# Side-chain choices in an antibody against a HicB-like antitoxin

The target is the HicB-like antitoxin of toxin-antitoxin system domain-containing protein from Candidatus Vogelbacteria.

Target sequence: MKLKQKIYNYTAIFEPDMERGGYVVKVPALPGCVTQGDNLDDAQMNAREAIELYVEYMKDAKKQIPIEHRGRVIIDIPVAV

Starting antibody Fv, numbered sequentially along each chain: VH: QVQLVQSGAEVVKPGASVKVSCKASGYTYDGLVMHWVRQAPGQGLEWIGSILTSLGITNYAQKFQGRATLTVDTSISTAYMELSRLRSDDTAVYYCTRRTNSDGTPTYVWGKGTTVTVSS VL: DIVMTQTPLSLSVTPGQPASISCKSSQSLLLSSGYNYLSWYLQKPGQSPQSLIYKASDRASGVPDRFSGSGSGTDFTLKISRVEAEDVGVYYCGQMVHFPGTFGSGTKVEIK

Here is the predicted structure of the unmutated complex.
């Protein structure tokens, strides 16, 4: 088998930065992989760069590349207070 | 607007090391990737390596592995590139570059460059 | 490593005439996002590189519309519809999506 590019998919969570504007991006499967951007598109491109570097670092260090578990669910739970 | 302000020109002897700084000034973010690229006189652009500023993790071109060291001091928004065991063919302008969207488009901002001259 | 091949290596253009620069990558730069992660840079004499085109076809802010990028996958083109004196310099294509980052050898554009 020739060199084969393996595709890794990671959930990125974009949270509005209410103080600075734009978004802070966290990647739960990649500990410490946090970035940000001025708007959603900028934040996505910055996140791609950061994730790629993180994964390449893990490969070069011969560490286990984190695998994201499938089946993540996001649910709104209303409460009355 | 983000500006990348680099340290001044260096003249160094073969066998020595040099450390170039790149300070992000103006409006900036942590957690961006900083790239280092050099250009020898009359030559094209050559990627040296990259660093994720939030964690300090790095990737280097094979040519520079073991000689280049990228670091960051987030408290002063400054990235560093150190190149050791310098040779005459390391004479070049050294650039830092990173992504920015402060002008409304997601492009790269480049520092002005730091000229490193290796001369005996 | 992804090899970026630029042609021509130099280009001498009569003012007001079009110019076209080719960049070919040894691997596809079209990712699952649907974007081609190829950038074009201009380095004017005595200056650092500056972004010209990102995502293969999108102009950076302040770049005149006489500059256009096109192409997909492995084949990309930068066109200047009418070359002006301020367009003189060396044009590079490059990618930093994959590591190591790589650049074309450059195309020097001159006015004759």
């Amino acid at each position: 088998m020739k060199l084969k590019q393996k595709i890794y998919n990671y959930t990125a969570i974009f949270e509005p930065d209410m103080e600075r504007g734009g978004y802070v991006v966290k990647v739960p499967a990649l500990p410490g992989c946090v970035t940000q951007g001025d708007n959603l598109d900028d934040a996505q491109m910055n996140a791609r760069e950061a994730i790629e570097l993180y994964v390449e670092y893990m490969k070069d260090a011969k560490k286990q590349i984190p695998i994201e578990h499938r089946g993540r669910v996001i649910i709104d739970i209303p409460v009355a207070v | 607007q983000v500006q990348l302000v680099q340290s001044g020109a260096e003249v160094v002897k073969p066998g020595a090391s040099v450390k170039v700084s790149c300070k992000a000034s103006g409006y900036t973010y942590d957690g961006l990737v900083m790239h280092w690229v050099r250009q020898a006189p009359g030559q094209g652009l050559e990627w040296i390596g990259s660093i994720l500023t939030s964690l300090g993790i790095t990737n280097y071109a094979q040519k520079f592995q073991g000689r280049a060291t990228l670091t960051v001091d987030t408290s002063i928004s400054t990235a560093y590139m150190e190149l050791s065991r310098l040779r005459s063919d390391d004479t070049a302008v050294y650039y830092c570059t990173r992504r920015t969207n402060s002008d409304g488009t997601p492009t790269y901002v480049w520092g002005k460059g730091t000229t490193v001259t290796v001369s005996s | 490593d992804i090899v970026m091949t630029q042609t021509p290596l130099s280009l001498s253009v009569t003012p007001g005439q079009p110019a076209s620069i080719s960049c070919k990558s040894s691997q596809s730069l079209l990712l699952s996002s649907g974007y081609n992660y190829l950038s074009w840079y201009l380095q004017k004499p005595g200056q650092s590189p500056q972004s010209l085109i990102y995502k293969a076809s999108d102009r950076a802010s302040g770049v005149p519309d006489r500059f256009s990028g096109s192409g997909s996958g492995t084949d990309f083109t930068l066109k200047i519809s009418r070359v002006e004196a301020e367009d003189v310099g060396v044009y590079y294509c490059g990618q930093m999506v994959h590591f190591p980052g790589t650049f074309g050898s450059g195309t020097k554009v001159e006015i004759k």

All structures and outcomes here come from computation, and none has been measured in an experiment.

## 1. Heavy-chain position 27

Heavy-chain Y27, in CDR-H1, only grazes target R20 and D38. What does Y to D at position 27 do?

The substitution is predicted to be harmless, and the starting design remains the template. The aspartate makes no lasting target contact, so the ring apparently contributes little here.

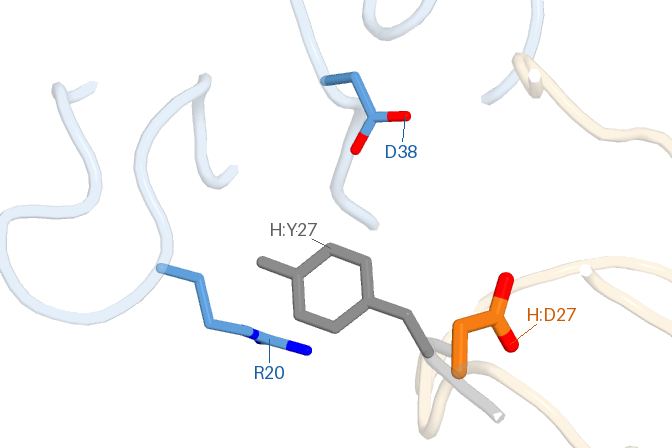
Heavy-chain Y to D at position 27 near target R20 and D38, with the old side chain gray, the new one orange and target residues blue. Throughout, dashed lines are the polar contacts of just the one model drawn; the text follows the consensus of the predictions, so the two can differ.

## 2. Heavy-chain position 31

The backbone of heavy-chain G31 hydrogen-bonds to T35, on a target strand. Is there room for G to Q at position 31?

Predicted affinity is about the same, so the template stays. The glutamine lies against target V34, T35 and Q36, with a backbone hydrogen bond to Q36. Heavy-chain S54 gains a bond to the V34 backbone while heavy-chain Y29 leaves target R20, so gains and losses may cancel.

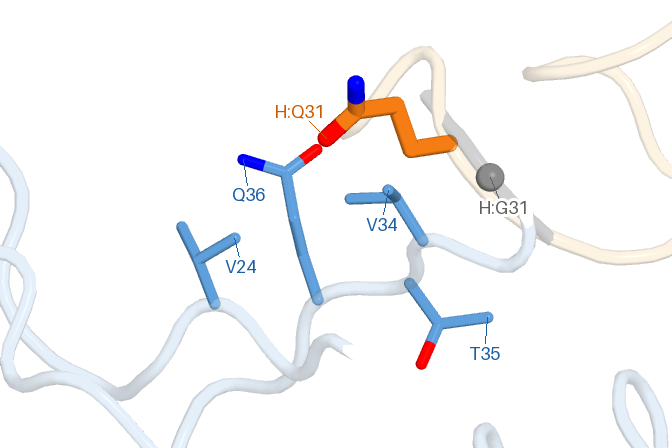
Heavy-chain G to Q at position 31, with target V24, V34, T35 and Q36.

## 3. Heavy-chain position 33

Heavy-chain V33 rests on E49, A50 and L53 of a target helix. How does V to N at position 33 fare?

This mutant scores far below the template and is dropped. It cannot be placed confidently on the target. A polar amide probably suits the greasy surface of A50 and L53 much less than valine does.

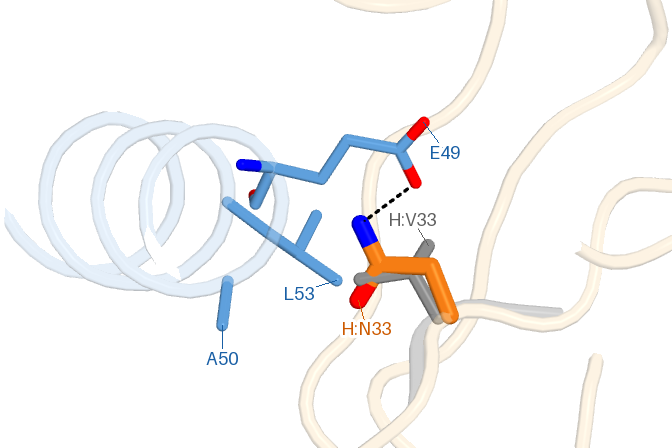
Heavy-chain V to N at position 33, with target E49, A50 and L53.

## 4. Heavy-chain position 35

Heavy-chain H35 hydrogen-bonds to target E49. What follows from H to Y at position 35?

Predicted binding hardly moves, and histidine is retained. The tyrosine also bonds to E49 and presses against it, suggesting that either donor can serve this carboxylate. Elsewhere, heavy-chain I57 reaches target L53 and light-chain K55 leaves target M45.

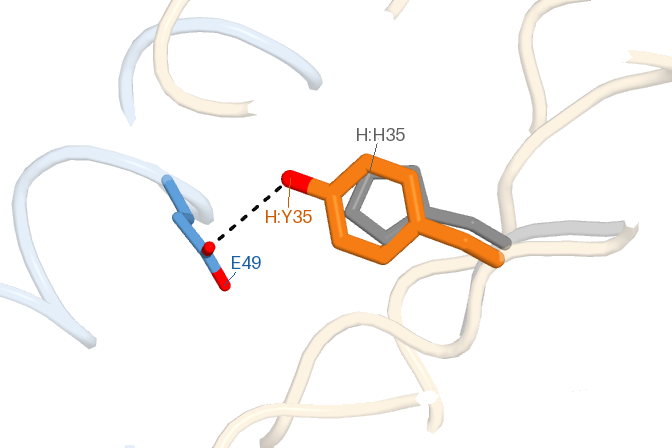
Heavy-chain H to Y at position 35, with target E49.

## 5. Heavy-chain positions 27 and 99

Heavy-chain Y27 skims target R20 and D38. Heavy-chain R99, in CDR-H3, forms a salt bridge with target D42, hydrogen-bonds to N46 and leans on M45 and E49. What happens with Y to K at position 27 and R to K at position 99?

The pair is predicted to diminish binding, gives no reliable pose and is discarded. Lysine keeps the charge of R99 but lacks its broad, branched hydrogen-bonding group. That is a plausible cause, though the lysine at 27 could also contribute.

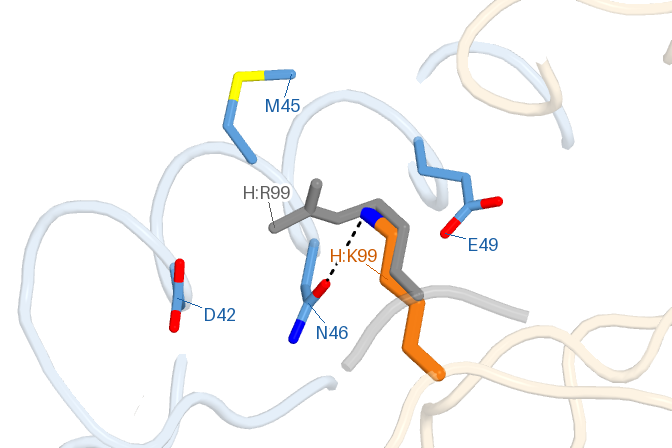
Heavy-chain R to K at position 99, with target D42, M45, N46 and E49.

## 6. Heavy-chain position 51

Heavy-chain I51, in CDR-H2, has only marginal contact with target L53. What should we expect from I to Y at position 51?

The substitution is predicted to be harmful and is not kept. Its placement on the target is uncertain. This position usually faces into the antibody, where a bulky ring could disturb the loop.

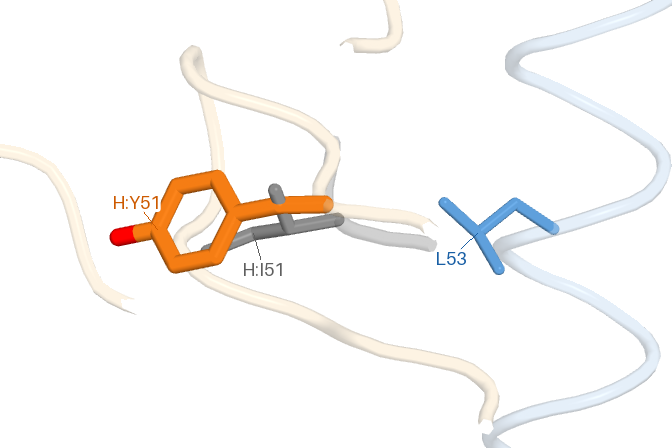
Heavy-chain I to Y at position 51, with target L53.

## 7. Heavy-chain positions 102 and 108

In CDR-H3, heavy-chain S102 brushes target D38, and heavy-chain Y108 hydrogen-bonds to target E49. How do S to Y at position 102 and Y to L at position 108 compare with the template?

Predicted affinity is lower, so neither is adopted. No dependable pose emerges. Leucine cannot bond to E49, and a ring at 102 might crowd the interface, but the two effects cannot be separated.

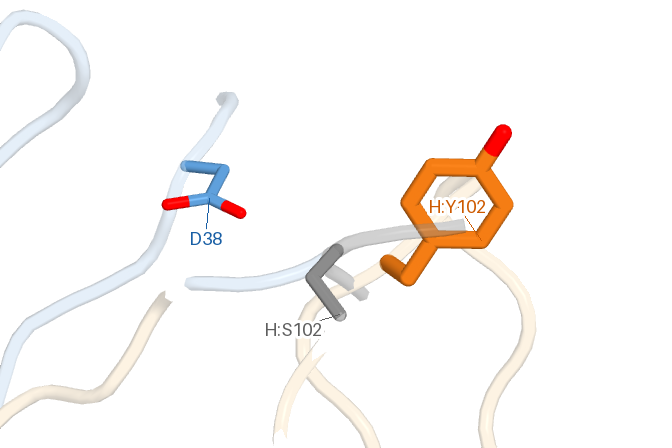
Heavy-chain S to Y at position 102, with target D38.

## 8. Light-chain position 32

Light-chain S32, in CDR-L1, has no stable contact with the target. Does S to D at position 32 make a difference?

The mutant scores above the template and replaces it. The aspartate makes no stable contact either, so the contacts leave the gain unexplained.

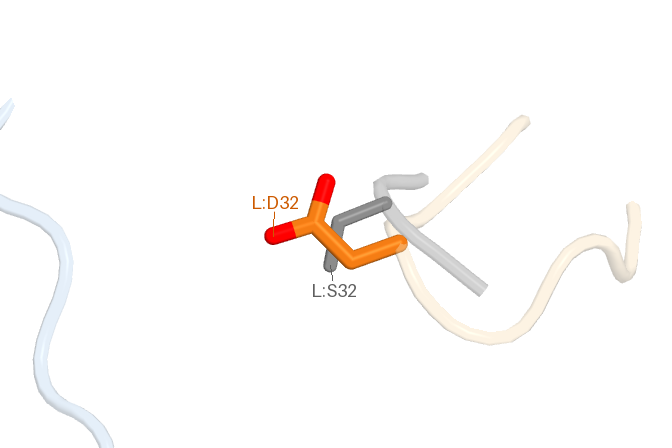
Light-chain S to D at position 32, with no target residue close enough to draw.

## 9. Heavy-chain positions 33 and 55, light-chain position 33

Heavy-chain V33 sits against target E49 and L53, heavy-chain L55 covers target G32 and Y54, and light-chain S33 just reaches target R48. What comes of heavy-chain V to H at position 33 and L to R at position 55, with light-chain S to Y at position 33?

The mutant is predicted to bind far more weakly and is set aside. Its pose is unresolved. As in mutant 3, a polar group replaces V33, which makes that substitution a suspect without clearing the other two.

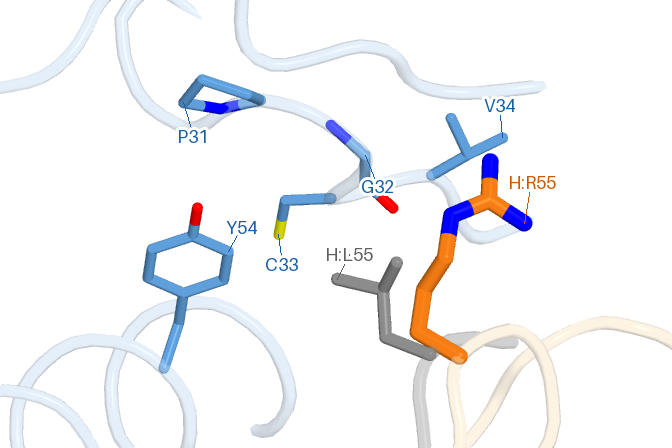
Heavy-chain L to R at position 55, laid onto the earlier design's pose, with target P31, G32, C33, V34 and Y54.

## 10. Heavy-chain position 32

Heavy-chain L32, in CDR-H1, lies against target N46. What is the effect of L to R at position 32?

It is predicted to boost binding, and this mutant becomes the template. The arginine hydrogen-bonds to target Q36 and forms salt bridges with D38 and D42. A long, positive side chain probably suits this polar, acidic patch better than leucine.

Other contacts shift too. Heavy-chain L52 and S54 reach target C33 and V34 respectively, and light-chain D32 pairs with target R48. Heavy-chain Y29 loses its packing on target Q36 and G37, as does heavy-chain R99 on N46.

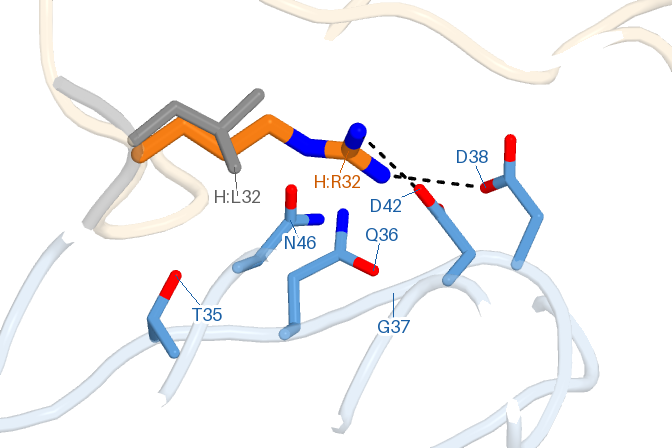
Heavy-chain L to R at position 32, with target T35, Q36, G37, D38, D42 and N46.

## 11. Heavy-chain positions 30 and 55

Heavy-chain D30 lightly touches target R20, T35 and Q36, while heavy-chain L55 rests on target G32 and Y54. Where do D to T at position 30 and L to A at position 55 lead?

Predicted affinity is higher, and both pass into the template. The threonine has no lasting contact, the alanine keeps only G32, and heavy-chain R32 loses its bridge to target D42. Heavy-chain S54, however, gains a hydrogen bond to the target G32 backbone. A smaller neighbor may let it approach, though neither substitution is tested alone.

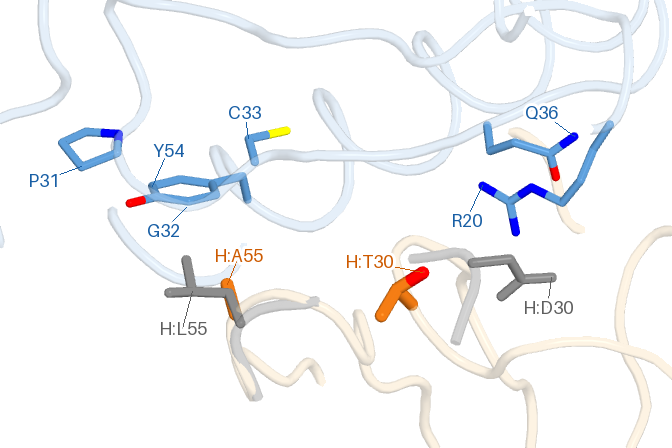
Heavy-chain L to A at position 55 and D to T at position 30, with target R20, P31, G32, C33, Q36 and Y54.

## 12. Heavy-chain position 51

Heavy-chain I51 still sits at the fringe of target L53. What about I to S at position 51?

The mutant scores below the template, so isoleucine stays. Serine grazes L53 just as lightly. Heavy-chain L52 loses target C33, although heavy-chain R32 regains D42 and heavy-chain A55 adds contacts with G32 and Y54. Since tyrosine also scores lower here, isoleucine probably supports the loop from within.

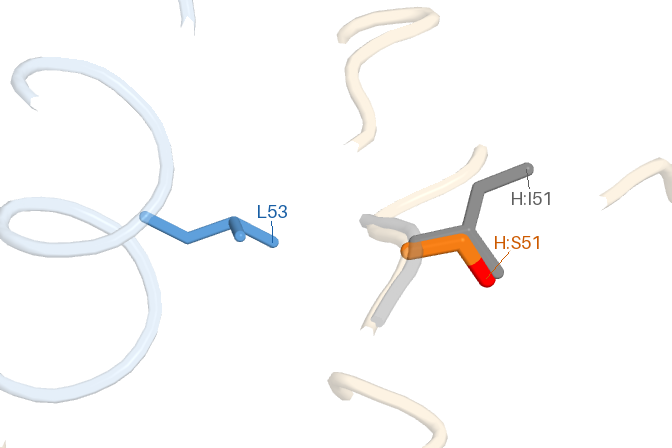
Heavy-chain I to S at position 51, with target L53.

## 13. Heavy-chain positions 57, 58 and 59

In CDR-H2, heavy-chain I57 covers target L53, Y54 and Y57, heavy-chain T58 skims L53 and Y57, and heavy-chain N59 hydrogen-bonds to target D60. How does the helix receive I to V at position 57, T to A at position 58 and N to S at position 59?

Together they are predicted to be helpful, and all are carried forward. Valine keeps Y54 and Y57, alanine stays peripheral, and serine holds the D60 bond while adding contact with target E56. Heavy-chain Y27 now bonds to target R20, and heavy-chain A55 reaches Y54. Shorter side chains may fit this helix more closely, but the credit belongs to the group.

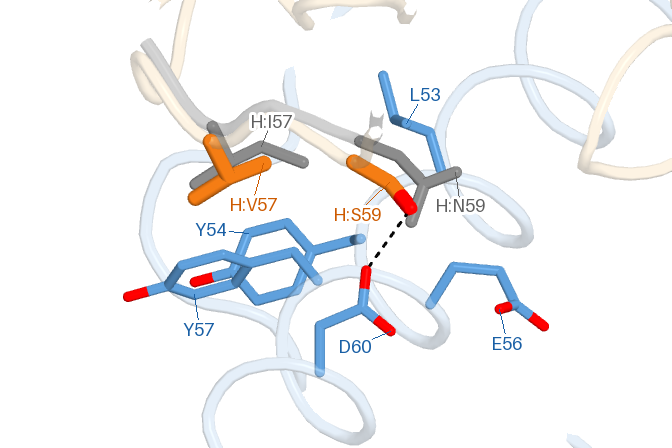
Heavy-chain N to S at position 59 and I to V at position 57, with target L53, Y54, E56, Y57 and D60.

## 14. Heavy-chain positions 29, 55 and 59

Heavy-chain Y29 leans on target R20 and Q36, heavy-chain A55 on G32 and Y54, and heavy-chain S59 on E56, with a bond to D60. What results from Y to F at position 29, A to I at position 55 and S to N at position 59?

The combination is predicted to bind more weakly, leaving the template unchanged. Phenylalanine has no steady contact, isoleucine keeps only G32, and asparagine matches serine's contacts. Heavy-chain Y27 loses target R20, and heavy-chain G31 trades its T35 bond for one to Q36. Heavy-chain R32 regains bridges to target D38 and D42, evidently not enough to compensate. The missing hydroxyl at 29 or the bulk at 55 could be responsible.

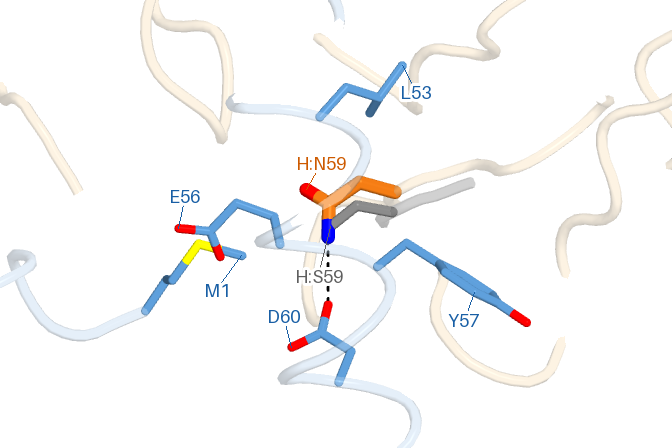
Heavy-chain S to N at position 59, with target M1, L53, E56, Y57 and D60.

## 15. Light-chain position 32

Light-chain D32 now makes only glancing contact with target R48. Does D to Y at position 32 matter?

The substitution is predicted to be neutral, and aspartate remains. The tyrosine grazes target I7, while heavy-chain Y27 lets go of target R20. Negative charge therefore seems unnecessary here, at least in this template.

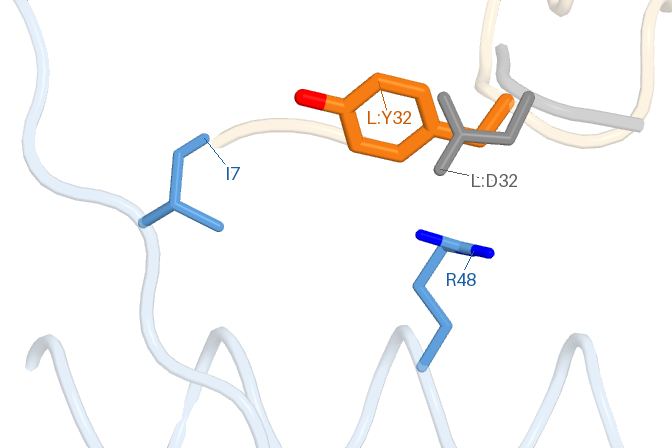
Light-chain D to Y at position 32, with target I7 and R48.

## 16. Heavy-chain position 54

Heavy-chain S54 hydrogen-bonds to the backbone of target G32 and V34 and nestles against V34. What does S to L at position 54 bring?

It is predicted to diminish binding, so serine is kept. Leucine still touches V34 but has no hydroxyl for the backbone bonds, the likely cause. Heavy-chain Y27 also loses its bond to target R20 and heavy-chain A55 leaves Y54, while heavy-chain R32 regains a bridge to D38.

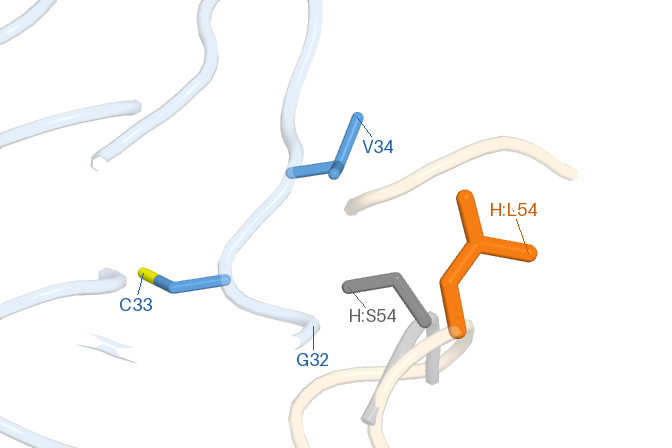
Heavy-chain S to L at position 54, with target G32, C33 and V34.

## What the predictions favor

The best design is mutant 13, which scores far above the start and has a confidently modelled interface. It carries heavy-chain T30, R32, A55, V57, A58 and S59, with light-chain D32.

Its sequence: VH: QVQLVQSGAEVVKPGASVKVSCKASGYTYTGRVMHWVRQAPGQGLEWIGSILTSAGVASYAQKFQGRATLTVDTSISTAYMELSRLRSDDTAVYYCTRRTNSDGTPTYVWGKGTTVTVSS VL: DIVMTQTPLSLSVTPGQPASISCKSSQSLLLDSGYNYLSWYLQKPGQSPQSLIYKASDRASGVPDRFSGSGSGTDFTLKISRVEAEDVGVYYCGQMVHFPGTFGSGTKVEIK

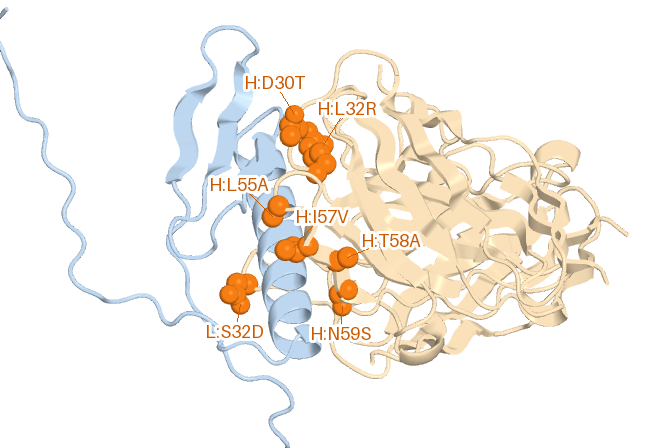
The whole final complex, with the target pale blue, the binder pale orange and side chains that differ from the start as orange spheres.

The predictions favor nonpolar side chains on the target helix around A50, L53, Y54 and Y57, supplied by heavy-chain V33, L52 and V57 and light-chain F99. The acidic residues around this patch take hydrogen-bond donors: heavy-chain R99 at target D42, histidine or tyrosine at heavy-chain 35 for E49, light-chain H98 at E52 and heavy-chain S59 at D60.

Along target G32 to Q36, the favored side chains can bond to backbone, as heavy-chain S54 and R32 do. The salt bridges of R32 come and go, and the best design retains only its Q36 bond. Small residues at heavy-chain 55 and 57 to 59 score well, though only in combinations.

The substitutions to avoid are a polar residue for heavy-chain V33, leucine for S54, and tyrosine or serine for I51, despite its slight target contact. Replacing heavy-chain R99 or Y108 also looks risky, although neither is changed alone.